Mutating a minibinder against Natterin-3

The target is Natterin-3 from Elateriformia, possibly a single domain of it: MFPDDLIWENWNSDESLEVPPNAVCGGIDADRSRIYIGRVFHENHLLPAKIIPKKKNAFVAYGGQEHKKSSAQILIENDQNRFEWIEKQGPSIPPNAVKGGTTELGEPLYIGRVWFKGSKTIGKIHPSHGCLYIAFDGLEYGFKKYEIFVRKE

The starting binder is: MAEEYSVEVPESFADEFAAKLRELMARGFRQVGPESPVEGFEPVDVPEDEDDQEVFEQPFFRGVSLEEIKEAFADFPGKVVIRRARRQ

Predicted structure:
Amino acid sequence: MFPDDLIWENWNSDESLEVPPNAVCGGIDADRSRIYIGRVFHENHLLPAKIIPKKKNAFVAYGGQEHKKSSAQILIENDQNRFEWIEKQGPSIPPNAVKGGTTELGEPLYIGRVWFKGSKTIGKIHPSHGCLYIAFDGLEYGFKKYEIFVRKE
Amino acid sequence: MAEEYSVEVPESFADEFAAKLRELMARGFRQVGPESPVEGFEPVDVPEDEDDQEVFEQPFFRGVSLEEIKEAFADFPGKVVIRRARRQ
């Protein structure tokens, strides 16, 4: 398990379009909106989330569907050069992967992203399922090839 | 144990897949269940020549038989890969 000194701040859609200055951006939506890394509780799971301040929502994938959230936690890092995205397929998880959540039963969830329909979009990596899940246009999609968010070191 | 299946299609058919999924949800095909660990997925209906990355729905078609899934996707215009989730 990678040492956890991550900083998560509260975010909600009522707080203008701005994010904290050191919020971690991990993607871009088809309309060029920035996508930030977040997490939020949903149905007793702590799920990695995509936060799109321009759309005034965070989004999580769960149960085959996209779920909109008006509040979440947003990832903060003063030295973002400590992170990188690496290409990944298969069920193994790099030991330096950033943990973005956990299922109700305690399985760790990791942070991933994939190009899909003009968006570089952030989702949850479910290790035992061997895939990345993203929320997109009302549905939950799975991918076997994606990028995983890791800490360099 | 209830059987759970993933259905996977080429990414180039993602729009057709979304339409099929919404149709099947209206018929009650998909169960929304807890996100629990699985030991793996075994192929149960895999076309021989797979070249593209598949896009798939959450692998929790639960409470339906493999034959029901095959019938539900019989009219799908692209290739369809079905895998069974294994749980302990």

All structures and outcomes here come from computation, not from experiment.

Adding Q53M and F56S to the binder is predicted to weaken binding. Binder Q53, in a loop, hydrogen-bonds to the backbone of target K145, while F56, on strand 3, lies against target C131, G142, F143 and K144. The variant cannot be placed reliably on the target. Losing the aromatic ring is a plausible cause, but the two mutations cannot be separated, and neither is kept.

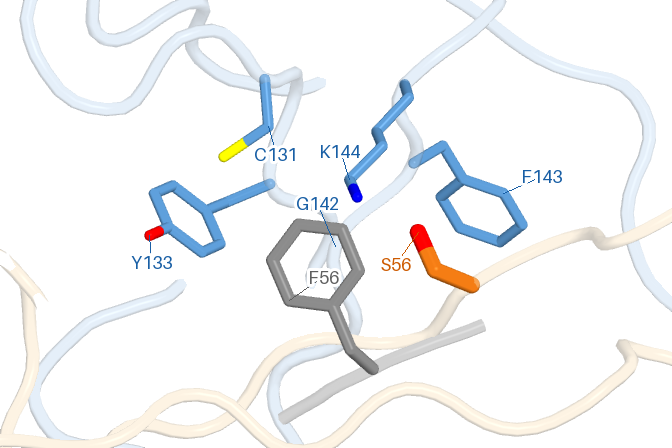
F56S, overlaid on the earlier pose, with the old side chain gray, the new one orange and target C131, Y133, G142, F143 and K144 blue. These views use one predicted model apiece and draw its polar contacts as dashes; some don't hold up in repeat predictions, and the text doesn't count them.

If E57V goes ahead, the starting binder is expected to be outperformed. The glutamate on strand 3 rests against target G64, whereas valine only grazes target Y133, E140 and G142, and binder P59 loosens its contact with target Y133. These contacts do not explain the gain. Valine may help by favoring a strand and removing negative charge near target E140. This variant becomes the working design.

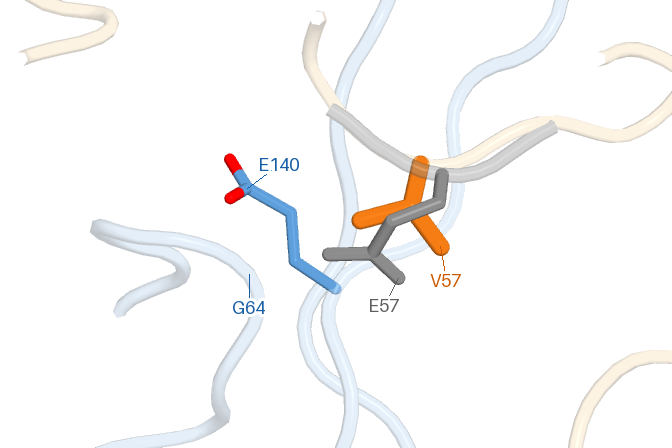
E57V with target G64 and E140.

Introduced into this binder, V38I is predicted to be neutral for binding. Either residue at this loop position contacts target H129 and hydrogen-bonds through its backbone to target S128. The extra carbon seems to add nothing useful, and V38 stays.

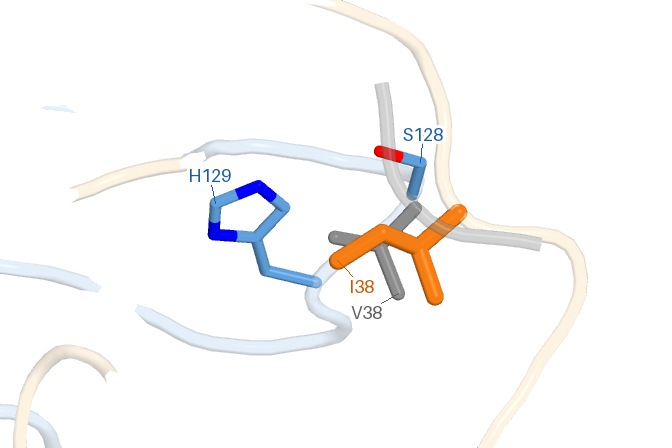
V38I with target S128 and H129.

Adding A14R is expected to make binding weaker. On helix 1, arginine keeps alanine's contact with target F116 and adds a hydrogen bond to the backbone of target W115. Elsewhere, binder A18 meets target Y141 and binder Q58 leaves target E140. A long, positive side chain near target K117 may cost more than the new bond returns, so A14 is retained.

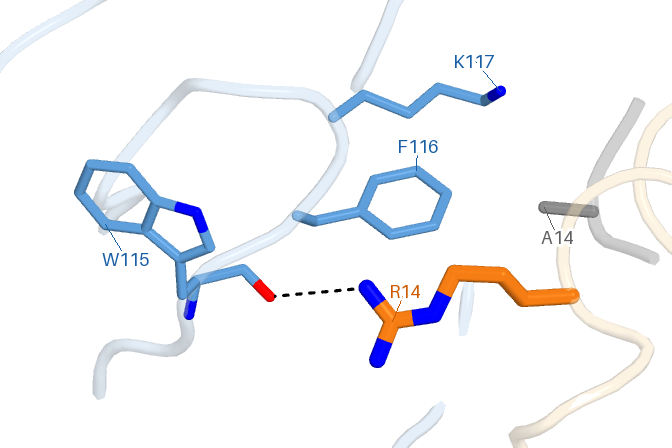
A14R with target W115, F116 and K117.

If V38Q goes ahead, the working design is predicted to remain the better binder, so it stands. Glutamine loses both the backbone hydrogen bond to target S128 and the contact with target H129, and binder Q58 comes away from target Y133 and E140. A flexible polar side chain probably seats this loop less well than valine or isoleucine.

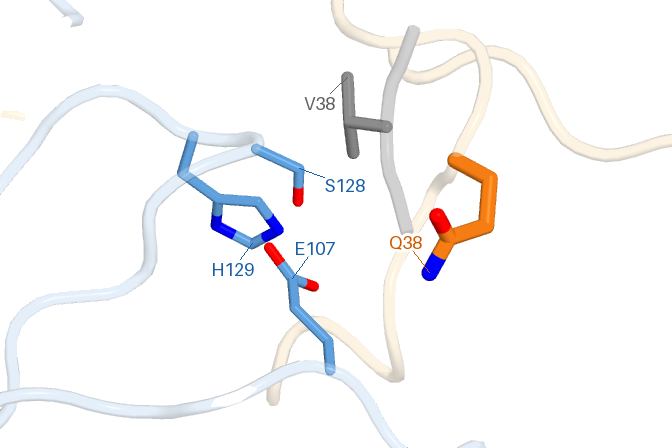
V38Q with target E107, S128 and H129.

Introduced together, D15F and M25K are a large predicted setback for binding. Both lie on helix 1. Phenylalanine still touches target K117 but cannot form aspartate's salt bridge, and lysine gives up methionine's contact with target Q65. Between them, binder R22 lets go of target D137 and L139. Either mutation could be responsible, and both are dropped.

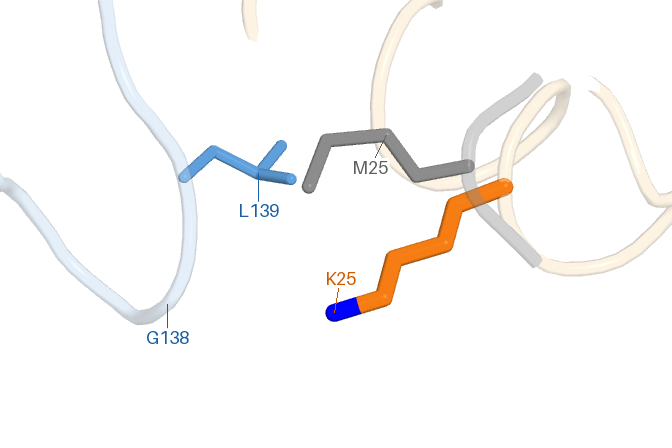
M25K with target G138 and L139, the old binder overlaid on the new pose.

Adding Q58V and P59V is predicted to tighten binding. On strand 3, V58 keeps glutamine's contacts with target Y133 and E140 and gains a backbone-to-backbone hydrogen bond with the latter. Position 59 goes from brushing target H129 and Y133 to brushing target G63 and G64. Valine suits an extended backbone, whereas proline often disrupts strands, so the pair may improve pairing with the target's strand.

Contacts also change farther away. Binder E11 gains a salt bridge to target K117, and binder E11 and A14 meet target Y141. The older arrangement, with binder E8, A14 and D15 engaging target K144, F116 and K117 respectively, disappears. Both valines enter the working design, though neither can be credited alone.

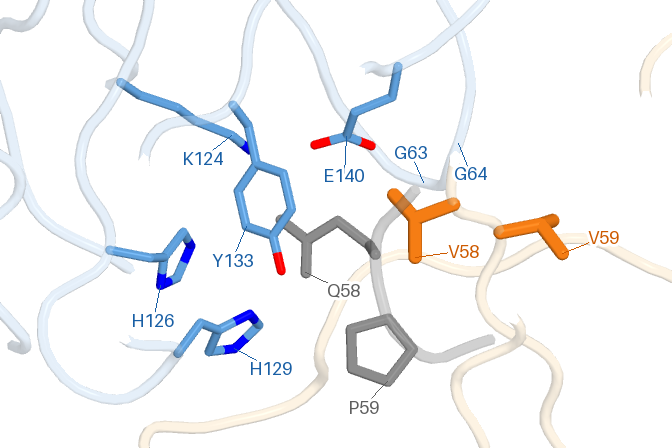
Q58V and P59V with target G63, G64, H129, Y133 and E140 among the residues drawn.

If P37S and Q53W go ahead, the working design is expected to be the stronger binder. Serine trades the loop proline's nonpolar contact with target L105 for a hydrogen bond to target E107. Tryptophan merely skims target K145, much as glutamine skims target K144. The binder shifts, losing the link from its E11 to target K117 and returning to the older arrangement. The cause is not isolated, and neither mutation is kept.

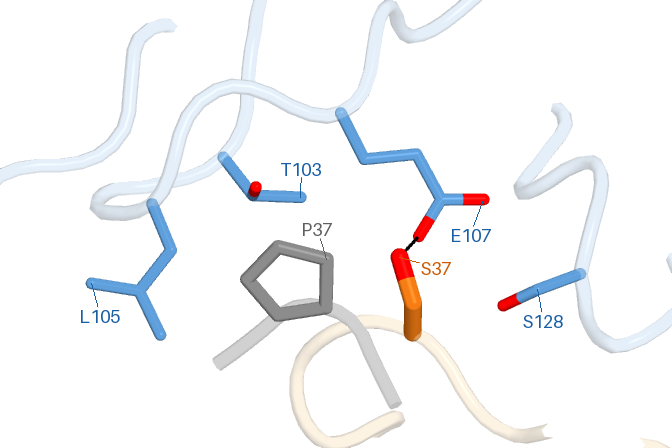
P37S with target T103, L105, E107 and S128.

Introduced into this binder, E35N is computed to be a neutral change. The loop glutamate lightly touches target E104 and L105, while asparagine settles against that leucine and hydrogen-bonds to target H45. A new hydrogen bond need not bring a net gain, since polar groups give up bonds to water to form it. E35 stays.

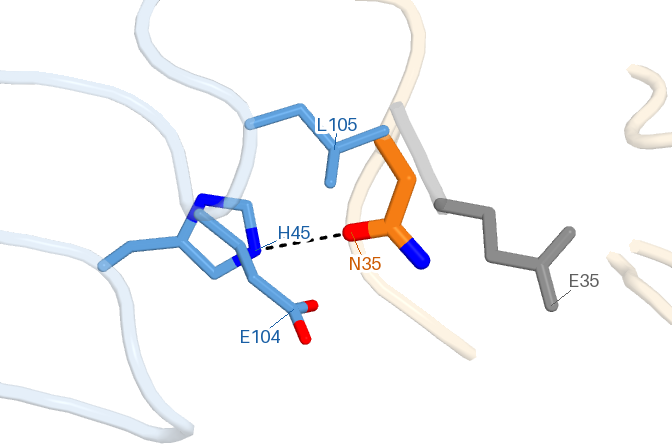
E35N with target H45, E104 and L105.

Adding F56W and V57A is predicted to make binding far weaker. Binder F56 fits against target Y133, G142 and K144 and pairs its backbone with that glycine, while binder V57 now lies on target Y141. The replacements make only glancing contacts, the backbone bond is lost, and the binder shifts to the older arrangement. Tryptophan may be too bulky, alanine too small, or both. The pair is discarded.

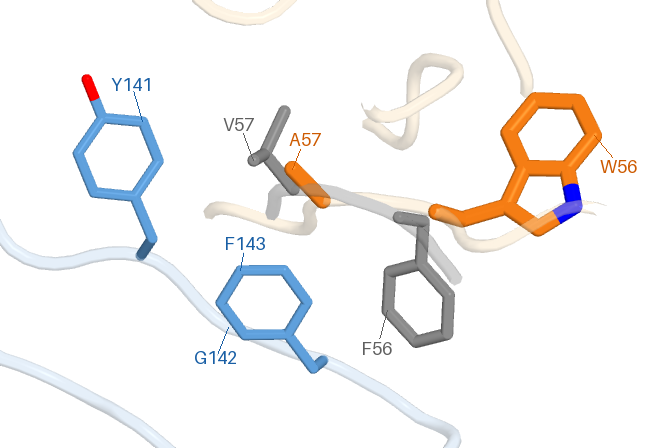
F56W and V57A with target Y141, G142 and F143, the old binder overlaid on the new pose.

If E54F goes ahead, the working design is expected to bind better than the variant. In the loop just before strand 3, E54 pairs its backbone with target K144 and rests against target K145. Phenylalanine holds no lasting contact, and the pose again slips to the older arrangement. An acidic side chain probably suits these lysines better than an aromatic ring, and E54 is retained.

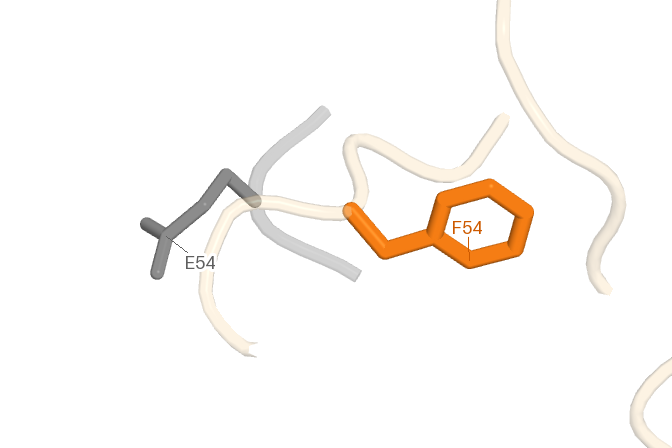
E54F, the old binder overlaid on the new pose, with no target residue near enough to draw.

Introduced at this stage, V38A is predicted to be neutral for binding. V38 now only grazes target S128, and alanine does the same. Binder E54 gains a salt bridge to target K145, while binder P37 leaves target L105. Position 38 seems to tolerate nonpolar residues of different sizes, although isoleucine and glutamine were tried in an earlier design. V38 remains.

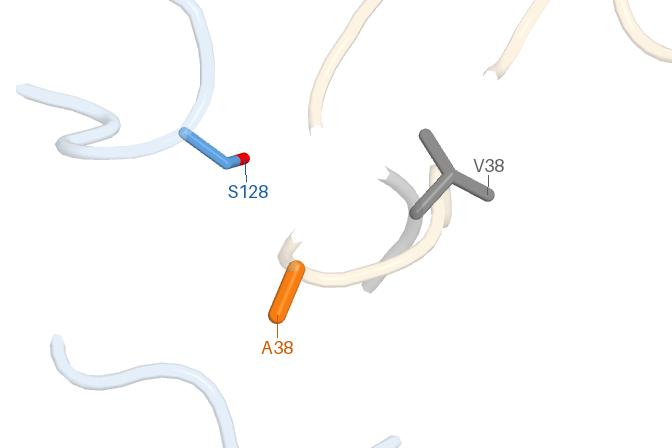
V38A with target S128.

Adding M1E is expected to make binding no different. Neither methionine nor glutamate at the binder's N-terminus makes a stable contact with the target, so the new charge presumably has little to act on. The mutation is not carried forward.

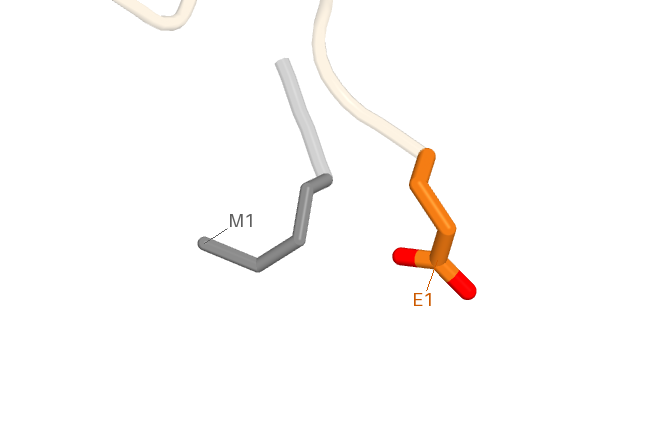
M1E, with no target residue near enough to draw.

If E39S and F41Y go ahead, the working design is predicted to stay the better binder. On strand 2, serine loses glutamate's faint contact with target S128. Tyrosine replaces phenylalanine's packing against target H129 with a hydrogen bond to that residue's backbone, and the binder shifts to the older arrangement. Ring packing may be worth more here than the hydroxyl's bond, but E39S could also contribute. Both are dropped.

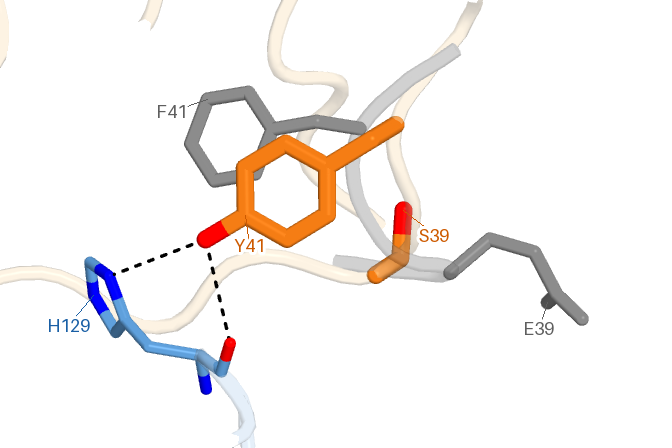
F41Y and E39S with target H129, the old binder overlaid on the new pose.

Introduced into this binder, D51G is a neutral change for modelled binding. This loop position does not engage the target before or after, which probably explains why losing a charge and gaining flexibility matter little. D51 stays.

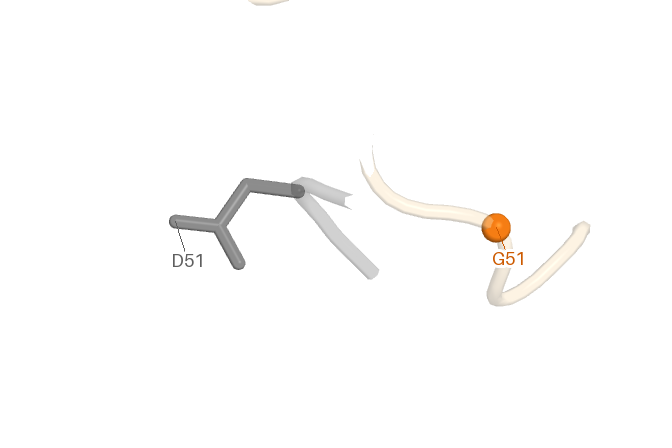
D51G, the old binder overlaid on the new pose, with no target residue near enough to draw.

Adding Q31F is predicted to make binding tighter. The loop glutamine lies against target Q65, whereas phenylalanine sits on target G63, where the absence of a side chain can let a flat ring approach the backbone. Binder M25 now meets target Q65, and the backbone of binder E35 hydrogen-bonds to target T103 and L105, although binder P37 leaves that leucine. The ring may therefore help by seating the surrounding loop. Q31F joins the working design.

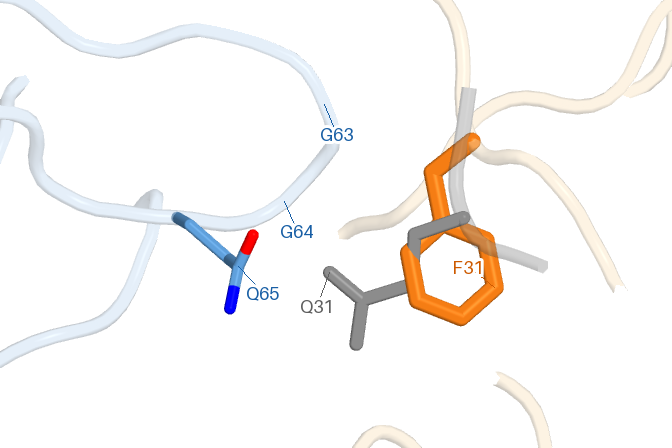
Q31F with target G63, G64 and Q65.

If A18F and Q53N go ahead, the working design is expected to be by far the better binder. On helix 1, A18 nestles against target L139, but phenylalanine finds no stable contact. Asparagine loses glutamine's light touch on target K144, and binder M25 separates from target Q65. The ring may be too large for the space beside the helix, though its effect is not isolated. Neither mutation is kept.

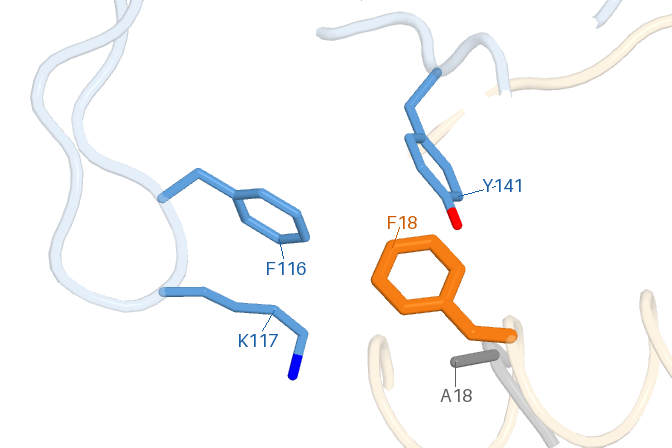
A18F with target F116, K117 and Y141, the old binder overlaid on the new pose.

Introduced alone, E11V is a large predicted setback for binding. The loop glutamate lies along target F116 and Y141 and forms a salt bridge with target K117. Valine, shorter and uncharged, keeps only the contact with target F116. The pose shifts to the older arrangement, and binder A18, F31 and G33 lose target L139, G63 and Y62 respectively. This suggests that E11 helps position the whole binder, and it is retained.

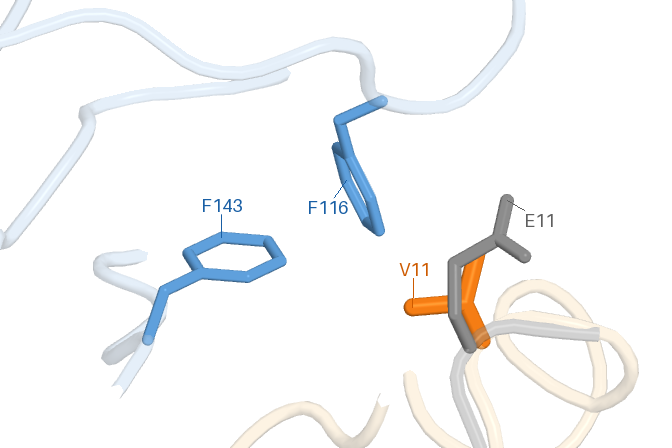
E11V with target F116 and F143, the old binder overlaid on the new pose.

The best design overall carries Q31F, E57V, Q58V and P59V. It is predicted to bind far better than the starting binder, through a confidently modelled interface.

Its sequence is: MAEEYSVEVPESFADEFAAKLRELMARGFRFVGPESPVEGFEPVDVPEDEDDQEVFVVVFFRGVSLEEIKEAFADFPGKVVIRRARRQ

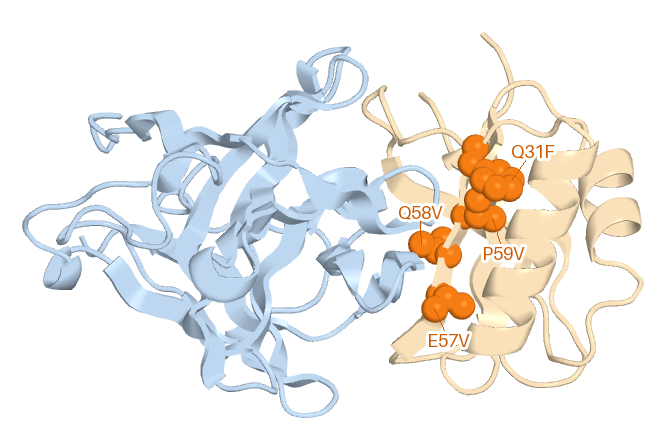
The final complex, with the target pale blue, the binder pale orange and the side chains that differ from the start as orange spheres.

Against this target, the predictions favor a binder strand that pairs its backbone with target E140, G142 and K144, here through binder V58, F56 and the adjoining loop residue E54. They favor glutamate at 54, phenylalanine at 56 and strand-forming valines at 57 to 59, which meet target Y133, L139, Y141 and G64. Beyond the strand, they favor glutamate at binder position 11, reaching target K117, and phenylalanine at 31, resting on target G63. With less certainty, because these were mutated only in pairs, they support keeping binder A18 small beside target L139, and keeping the nonpolar M25, P37 and F41 against target Q65, E107 and H129.

The predictions disfavor valine at binder position 11, arginine at 14, glutamine at 38 and phenylalanine at 54, as well as the tested pairs that replace F56. Mutations away from the interface offer little, and a new side-chain hydrogen bond is no assurance of improvement. Every variant that shifts the pose and breaks the salt bridge between binder E11 and target K117 is predicted to bind more weakly.